Side-chain swaps in a nanobody against a Streptomyces peptidase inhibitor

The target, a Streptomyces peptidase inhibitor or possibly one domain of it: MNIRSNVRQRLALTAAAAAAAGGLALAPAAGAFAAPAPTQHGSVTLQRAPGNCPRGYLCVYPKPNYKGTPKKVAGNNRDLRRYGGAFSHPWSAFNNGTRCNVTVYERPNYRGGHAKLNRGTGWTYIGGNIMTIYSNKWC

The starting binder, a nanobody (VHH): QVQLVESGGGLVQVGGSLRLSCVVSGSDFDNLIVGWYRQAPGKRREMVADIFLGIYKKYAGSVKGRFTISRDNAKKTSYLQMNNVKPEDTGVYYCRLRSGDSYWGQGTQVTVSS

In silico complex, binder last:
């Protein structure tokens, strides 16, 4: 898939995705935003939302296991760089959305490496320096 | 109990290739970082590569372009493809799984000879 181009250059940021210019091995949907959902399906177990992650929000934490004060966002966001902190160095993240999965992107404007986080689930240990979350899109 | 078992180490000639494997049991492997570390005699253990979710990868500068980390979640296995190996790649290679705590395998020896 062309979503894999140059992800390595950007540390964790570049682990994914055909840059805005393409993408292929998985369902290479046209355009920059149609990359296949990666990995969190099949054996996914619903989790209890962290108390500081309100319903309708994507919450991104500066420590593993949903510890620390999260950065929280609702809706689609084209540029999360302005929030800094956990979006630049995510350690854990939880999707407490009410309807659907959220896709997170390493670059603004729904570009770069991306992954789908299922509703009601989270990543308990991302590692802080393997990816960024600079835009997000629900559904 | 989390267990990590490395295999695939051995003797390889300079410029050659070798593929290491790490089978993980007793954990939620699919959603955790798995990585490869190495330690040469008399040196600190150093990161070689990390992979998260199959697509987010990070490499030490000394191996970038030569080594490729990958994973097969169905087999709960991570791979390190080592290409164009150099004498400085000699060492014990360890698999690491992180969930907040770190879990390590016992290591597999790689020896690069001319």
């Amino acid at each position: 898939m062309n979503i894999r181009s140059n992800v390595r250059q950007r540390l964790a940021l570049t682990a994914a995705a055909a840059a805005a210019a393409g993408g292929l091995a998985l369902a290479p949907a046209a355009g920059a935003f149609a990359a296949p959902a990666p990995t969190q399906h099949g054996s996914v177990t619903l989790q209890r939302a962290p108390g500081n992650c309100p319903r309708g929000y994507l919450c991104v934490y500066p420590k593993p296991n949903y510890k620390g004060t999260p950065k929280k966002v609702a809706g689609n966001n084209r540029d999360l760089r302005r929030y800094g902190g956990a979006f630049s160095h995510p350690w854990s993240a939880f999707n407490n959305g009410t309807r659907c999965n959220v896709t997170v992107y390493e670059r603004p404007n729904y570009r770069g490496g991306h992954a789908k986080l299922n509703r009601g689930t989270g990543w308990t240990y991302i590692g802080g320096n393997i990816m960024t979350i600079y835009s997000n899109k629900w559904c | 109990q989390v267990q990590l078992v490395e295999s695939g180490g051995g003797l390889v000639q300079v410029g050659g290739s070798l593929r290491l494997s790490c089978v993980v049991s007793g954990s939620d492997f699919d959603n955790l970082i798995v990585g490869w570390y190495r330690q040469a005699p008399g040196k600190r253990r150093e990161m070689v590569a990390d992979i998260f979710l199959g697509i987010y990868k990070k490499y030490a500068g000394s191996v970038k372009g030569r080594f490729t980390i990958s994973r097969d979640n169905a087999k709960k296995t991570s791979y390190l493809q080592m290409n164009n190996v150099k004498p400085e790649d000699t060492g014990v290679y360890y698999c690491r799984l992180r969930s907040g705590d770190s879990y390590w395998g016992q290591g597999t020896q790689v020896t690069v000879s001319s």

The site lay mainly on target residues Trp123 to Met131, a stretch rich in aromatic and aliphatic side chains, together with Glu106 in a loop and Ala115 in a strand. The nanobody, numbered sequentially along its chain, met it with all three binding loops. Ile33 in CDR1 and Arg98 in CDR3 rested on target Tyr125, while Phe52, Leu53 and Tyr56 in CDR2 covered much of the rest. Farther out, binder Asn31 and Ile55 touched target Gln40 and Pro38, respectively. All structures and binding changes described here were computed, not measured.

Candidate 1. Y56I replaced the binder's CDR2 tyrosine, which lay against target Glu106, Ala115, Ile130 and Met131, with a shorter, branched side chain. Y56I was a predicted loss for binding, so the starting design remained the running best. In a shifted pose, Ile56 kept Glu106 and Met131 and reached Gly113 and His114, but let go of Ala115 and Ile130. Binder Lys58 formed a salt bridge with Glu106 and leaned on Ile130, yet this did not make up the difference. A compact side chain probably covered this patch less well than a flat ring.

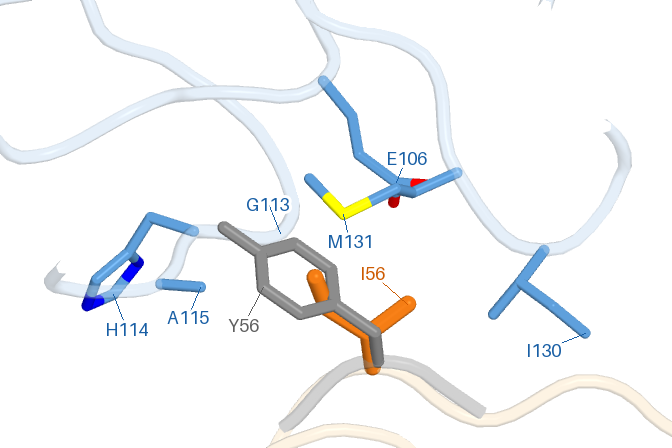
Y56I beside target Glu106, Ala115, Ile130 and Met131, with the old binder laid onto the new pose, the old side chain gray, the new one orange and target residues blue. Here and below, any dashes link polar atoms that lie close in one sampled model; the text goes by what most predictions agree on, which may be fewer bonds.

Candidate 2. F52L put leucine in place of the CDR2 phenylalanine that sat among target Trp123, Ile126, Ile130 and Met131. Swapping in F52L was expected to leave the nanobody a far weaker binder, and it was dropped. The variant could not be placed on the target with confidence, so there were no new contacts to read. Leucine is hydrophobic too, which suggests that this cluster needed the size or shape of the ring as well as its nonpolar character.

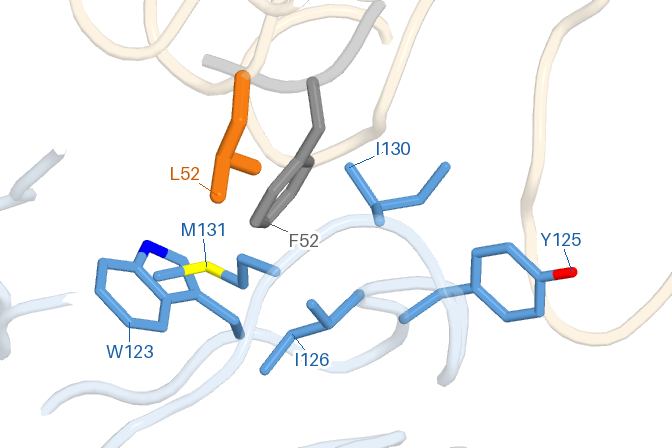
F52L with target Trp123, Ile126, Ile130 and Met131.

Candidate 3. Y56F removed only the hydroxyl from the binder tyrosine that touched target Glu106, Ala115, Ile130 and Met131. Versus the running best, the Y56F variant was predicted to be the stronger binder, and it took over that role. The pose moved, and Phe56 lay against Glu106, Gly113, His114, Ala115 and Met131, though not Ile130. The hydroxyl had shown no hydrogen bond to the target. Burying a polar group without a partner is costly, so removing it may have let the ring settle more comfortably.

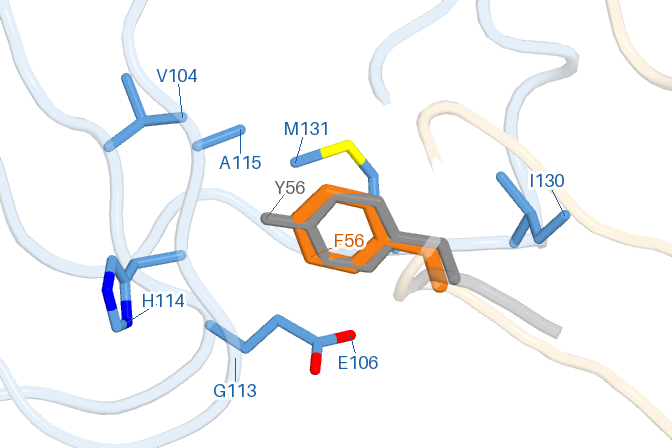
Y56F with target Glu106, Gly113, His114, Ala115, Ile130 and Met131.

Candidate 4. F56M exchanged that new ring, which spanned target Glu106, Gly113, His114, Ala115 and Met131, for a flexible, sulfur-containing chain. For F56M, modelled binding to the target was lower, and Phe56 stayed. The pose shifted again, with Met56 holding the same partners except Ala115. Like isoleucine, methionine offered a greasy surface without a broad, rigid face, and like isoleucine it missed Ala115. That pattern pointed to shape as an important part of the fit.

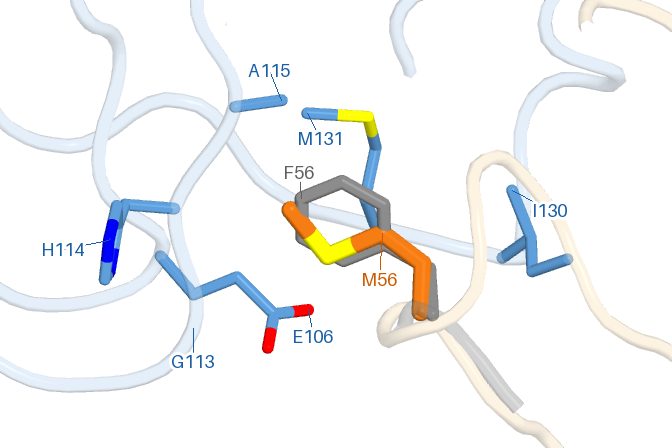
F56M with target Glu106, Gly113, His114, Ala115 and Met131.

Candidate 5. I33L moved the branch point of a CDR1 side chain that, in the running best, touched target Tyr125 and Ile126. Predicted affinity improved with I33L, which was carried forward alongside Y56F. Leu33 itself retained only Tyr125, and the gains appeared elsewhere: binder Asn31 came onto target Trp123 and Phe56 reached Ile130, while binder Ile55 eased away from target His114. Leucine and isoleucine are the same size, so the different branching probably allowed neighboring residues to seat better. A swap can help even when the swapped residue ends up with fewer partners.

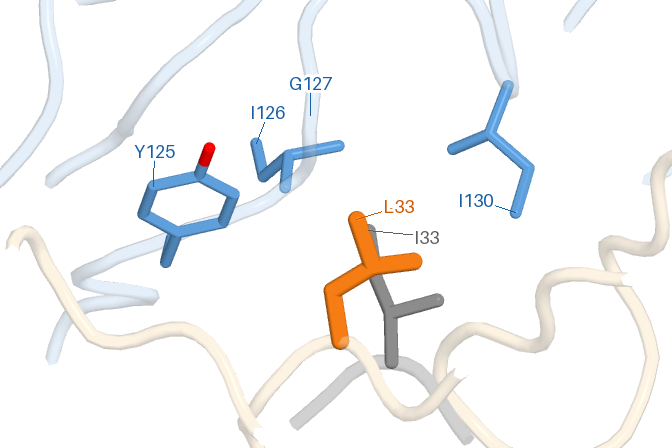
I33L with target Tyr125, Ile126, Gly127 and Ile130.

Candidate 6. I55L made the same change of branching in CDR2, where the isoleucine now only grazed target His114. The computed result for I55L was essentially unaltered binding, and the swap was not kept. Leu55 rested against target Gly113 instead. Trading one small contact for another at the edge of the site apparently mattered little.

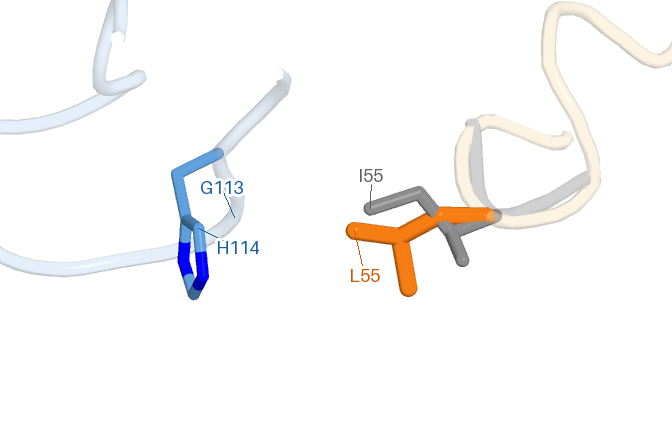
I55L with target Gly113 and His114.

Candidate 7. G54S+I55L changed two adjacent CDR2 residues: Gly54, which had no lasting contact with the target, and Ile55, which brushed target His114. The pair was predicted to be binding-neutral, leaving the running best as it was. Ser54 found no steady partner, and Leu55 again lay on target Gly113. The serine thus seemed to add nothing to what the leucine had done alone.

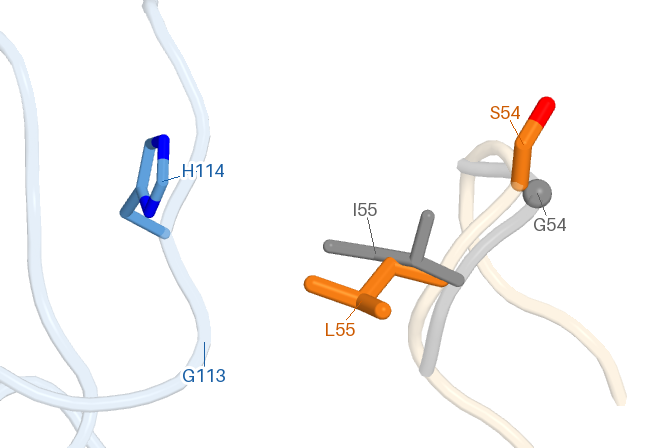
G54S+I55L with target Gly113 and His114.

Candidate 8. F56N substituted a small polar amide for the binder ring, which by now covered target Glu106, Gly113, His114, Ala115, Ile130 and Met131. Swapping in F56N was predicted to make the nanobody a much weaker binder, and it was rejected. In an altered pose, Asn56 made a hydrogen bond to Glu106 and still touched Ile130 and Met131, but it lost Gly113, His114 and Ala115. The new bond was probably poor compensation for so much lost packing, since an amide and a carboxylate must both give up water to pair with each other.

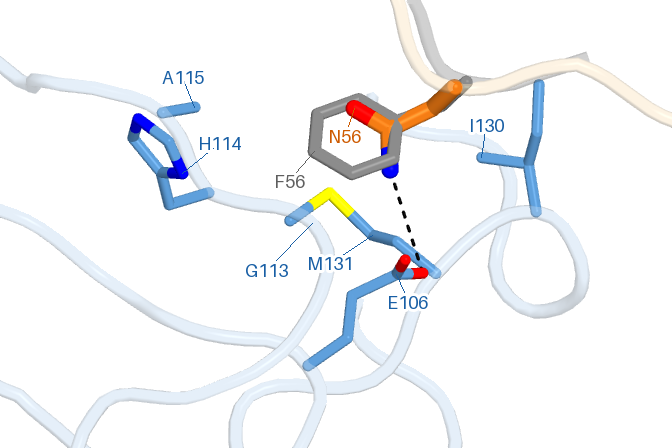
F56N with target Glu106, Gly113, His114, Ala115, Ile130 and Met131.

Candidate 9. G54S, this time alone, added a small side chain to the CDR2 glycine that made no consistent target contact. Versus the running best, the G54S variant was modelled as an about equally good binder, so glycine remained. Ser54 also stayed clear of the target. Glycine can adopt backbone angles that other residues find costly, but this loop appeared to accept serine without benefit or harm.

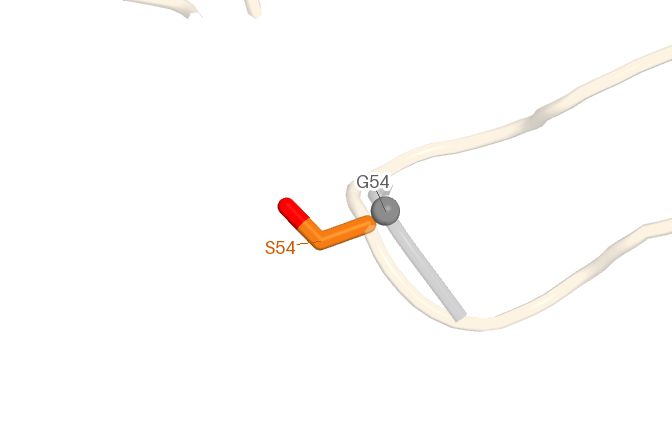
G54S, with no target residue close enough to be drawn.

Candidate 10. L32W placed a bulky indole in CDR1, where leucine made only glancing contact with target Thr124 and Tyr125. For L32W, predicted binding held steady, and the swap was set aside. Trp32 made no persistent contact with the target, although binder Ser99 picked up a backbone hydrogen bond to Thr124. The extra hydrophobic surface presumably went unused because it had nothing on the target to lie against.

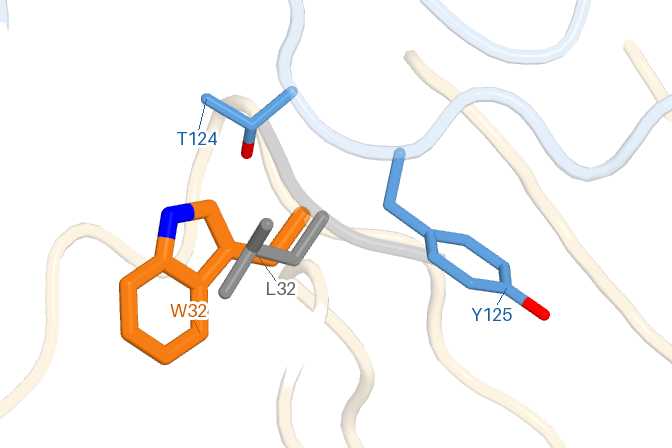
L32W with target Thr124 and Tyr125.

Candidate 11. G100R introduced a long, positively charged side chain into CDR3, at a glycine that just skimmed target Asn65 and Tyr125. Predicted affinity was about unaltered by G100R, and the running best stood. The pose shifted and binder Arg98 gained a hydrogen bond to Tyr125, but Arg100 itself only brushed Asn65. With no salt bridge or close packing, the arginine probably had little to contribute.

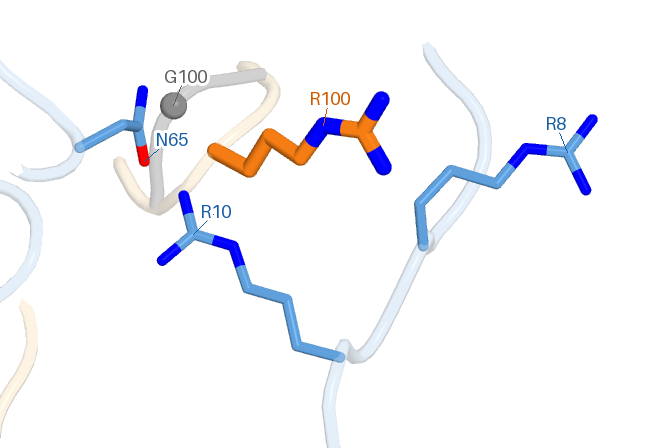
G100R with target Arg8, Arg10 and Asn65, the old binder laid onto the new pose.

Candidate 12. L32Q+G100P changed two lightly engaged binder residues: Leu32 in CDR1, near target Thr124 and Tyr125, and Gly100 in CDR3, near target Asn65 and Tyr125. The computed result for L32Q+G100P was tighter binding, and both swaps joined the running best. Gln32 had no steady partner, whereas Pro100 nestled against target Pro64, Asn65, Thr124 and Tyr125. Binder Arg98 formed its hydrogen bond to Tyr125, though that bond had accompanied no net gain in candidate 11. Proline's compact ring may have filled the space between two target loops while stiffening CDR3. Neither swap was tried alone, however, so the credit belonged to the pair.

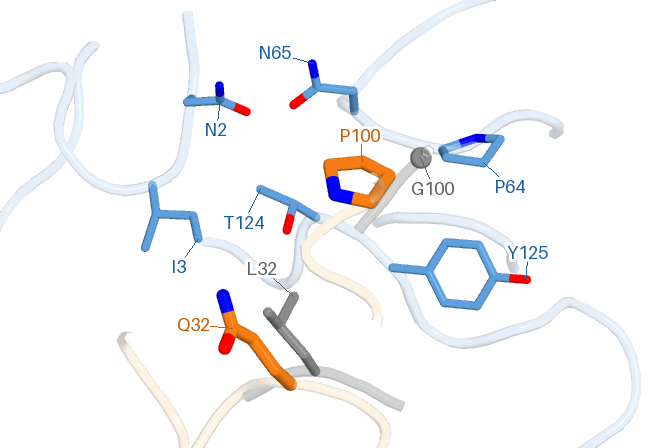
L32Q+G100P with target Pro64, Asn65, Thr124 and Tyr125.

Candidate 13. N31S shortened the CDR1 asparagine that leaned on target Trp123. N31S was binding-neutral in the prediction and was not adopted. Ser31 kept only a faint touch on Trp123. That this made so little difference suggested the contact was a minor one, perhaps because binder Phe52 and Leu53 already covered the same tryptophan.

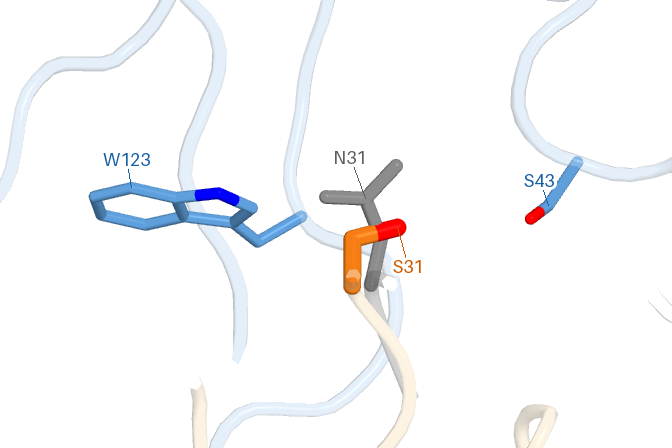
N31S with target Ser43 and Trp123.

Candidate 14. P100E put a flexible, negatively charged side chain in place of the CDR3 proline lodged against target Pro64, Asn65, Thr124 and Tyr125. Swapping in P100E was expected to leave a weaker binder, so proline was retained. Glu100 held on to Asn65 alone, and binder Asn31 slipped off target Trp123. Like arginine before it, glutamate failed to make the contacts available to proline. This supported a role for the compact ring, without settling what Gln32 contributed.

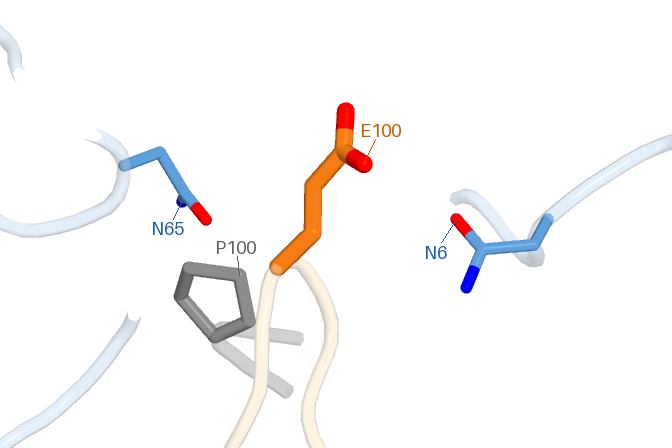
P100E with target Asn6 and Asn65, the old binder laid onto the new pose.

Candidate 15. N31M+F56D combined a methionine in CDR1, where Asn31 touched target Trp123, with an aspartate in CDR2, where Phe56 covered target Glu106, Gly113, His114, Ala115, Ile130 and Met131. Versus the running best, the N31M+F56D variant was predicted to be by far the weaker binder, and it was discarded. No reliable bound arrangement emerged. Aspartate would have removed the ring and brought a negative charge near Glu106, making it a plausible cause in light of F56N. The two swaps were not separated, though, and the methionine may also have played a part.

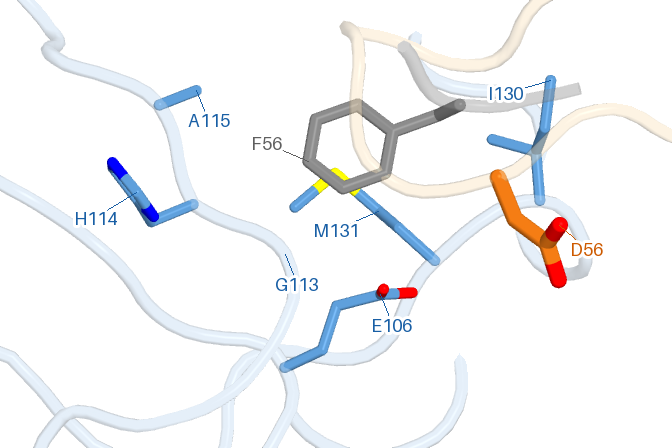
F56D with target Glu106, Ala115, Ile130 and Met131, the variant laid onto the earlier design's pose.

The best design overall was candidate 12, carrying L32Q+I33L+Y56F+G100P. It was predicted to bind far better than the starting nanobody, with a confidently modelled interface.

Its sequence: QVQLVESGGGLVQVGGSLRLSCVVSGSDFDNQLVGWYRQAPGKRREMVADIFLGIFKKYAGSVKGRFTISRDNAKKTSYLQMNNVKPEDTGVYYCRLRSPDSYWGQGTQVTVSS

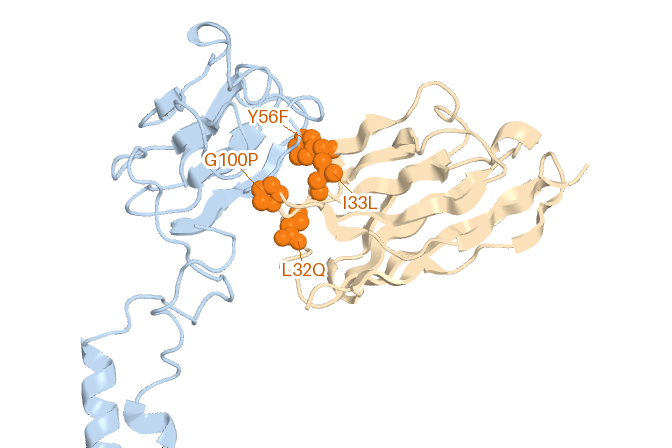
The whole final complex, with the target pale blue, the binder pale orange and the side chains that differ from the start as orange spheres.

For this target, the predictions favored a binder built around two phenylalanines in CDR2. Phe52 sat among target Trp123, Ile126, Ile130 and Met131, with binder Leu53 beside it on Trp123. Phe56 spread across target Glu106, Gly113 to Ala115, Ile130 and Met131, and did best without a hydroxyl. Around target Tyr125, the favored arrangement was leucine at binder position 33, a hydrogen bond from Arg98, and proline at 100 reaching toward target Pro64 and Asn65, the proline having been introduced together with Gln32. Binder positions 31, 32, 54 and 55 tolerated the single swaps tried there but gained nothing from them. The predictions argued against trading either ring for an aliphatic side chain, against a small polar or probably an acidic residue at 56, and against replacing Pro100 with glutamate. Throughout, they rewarded close, well-shaped packing more than an added hydrogen bond or salt bridge.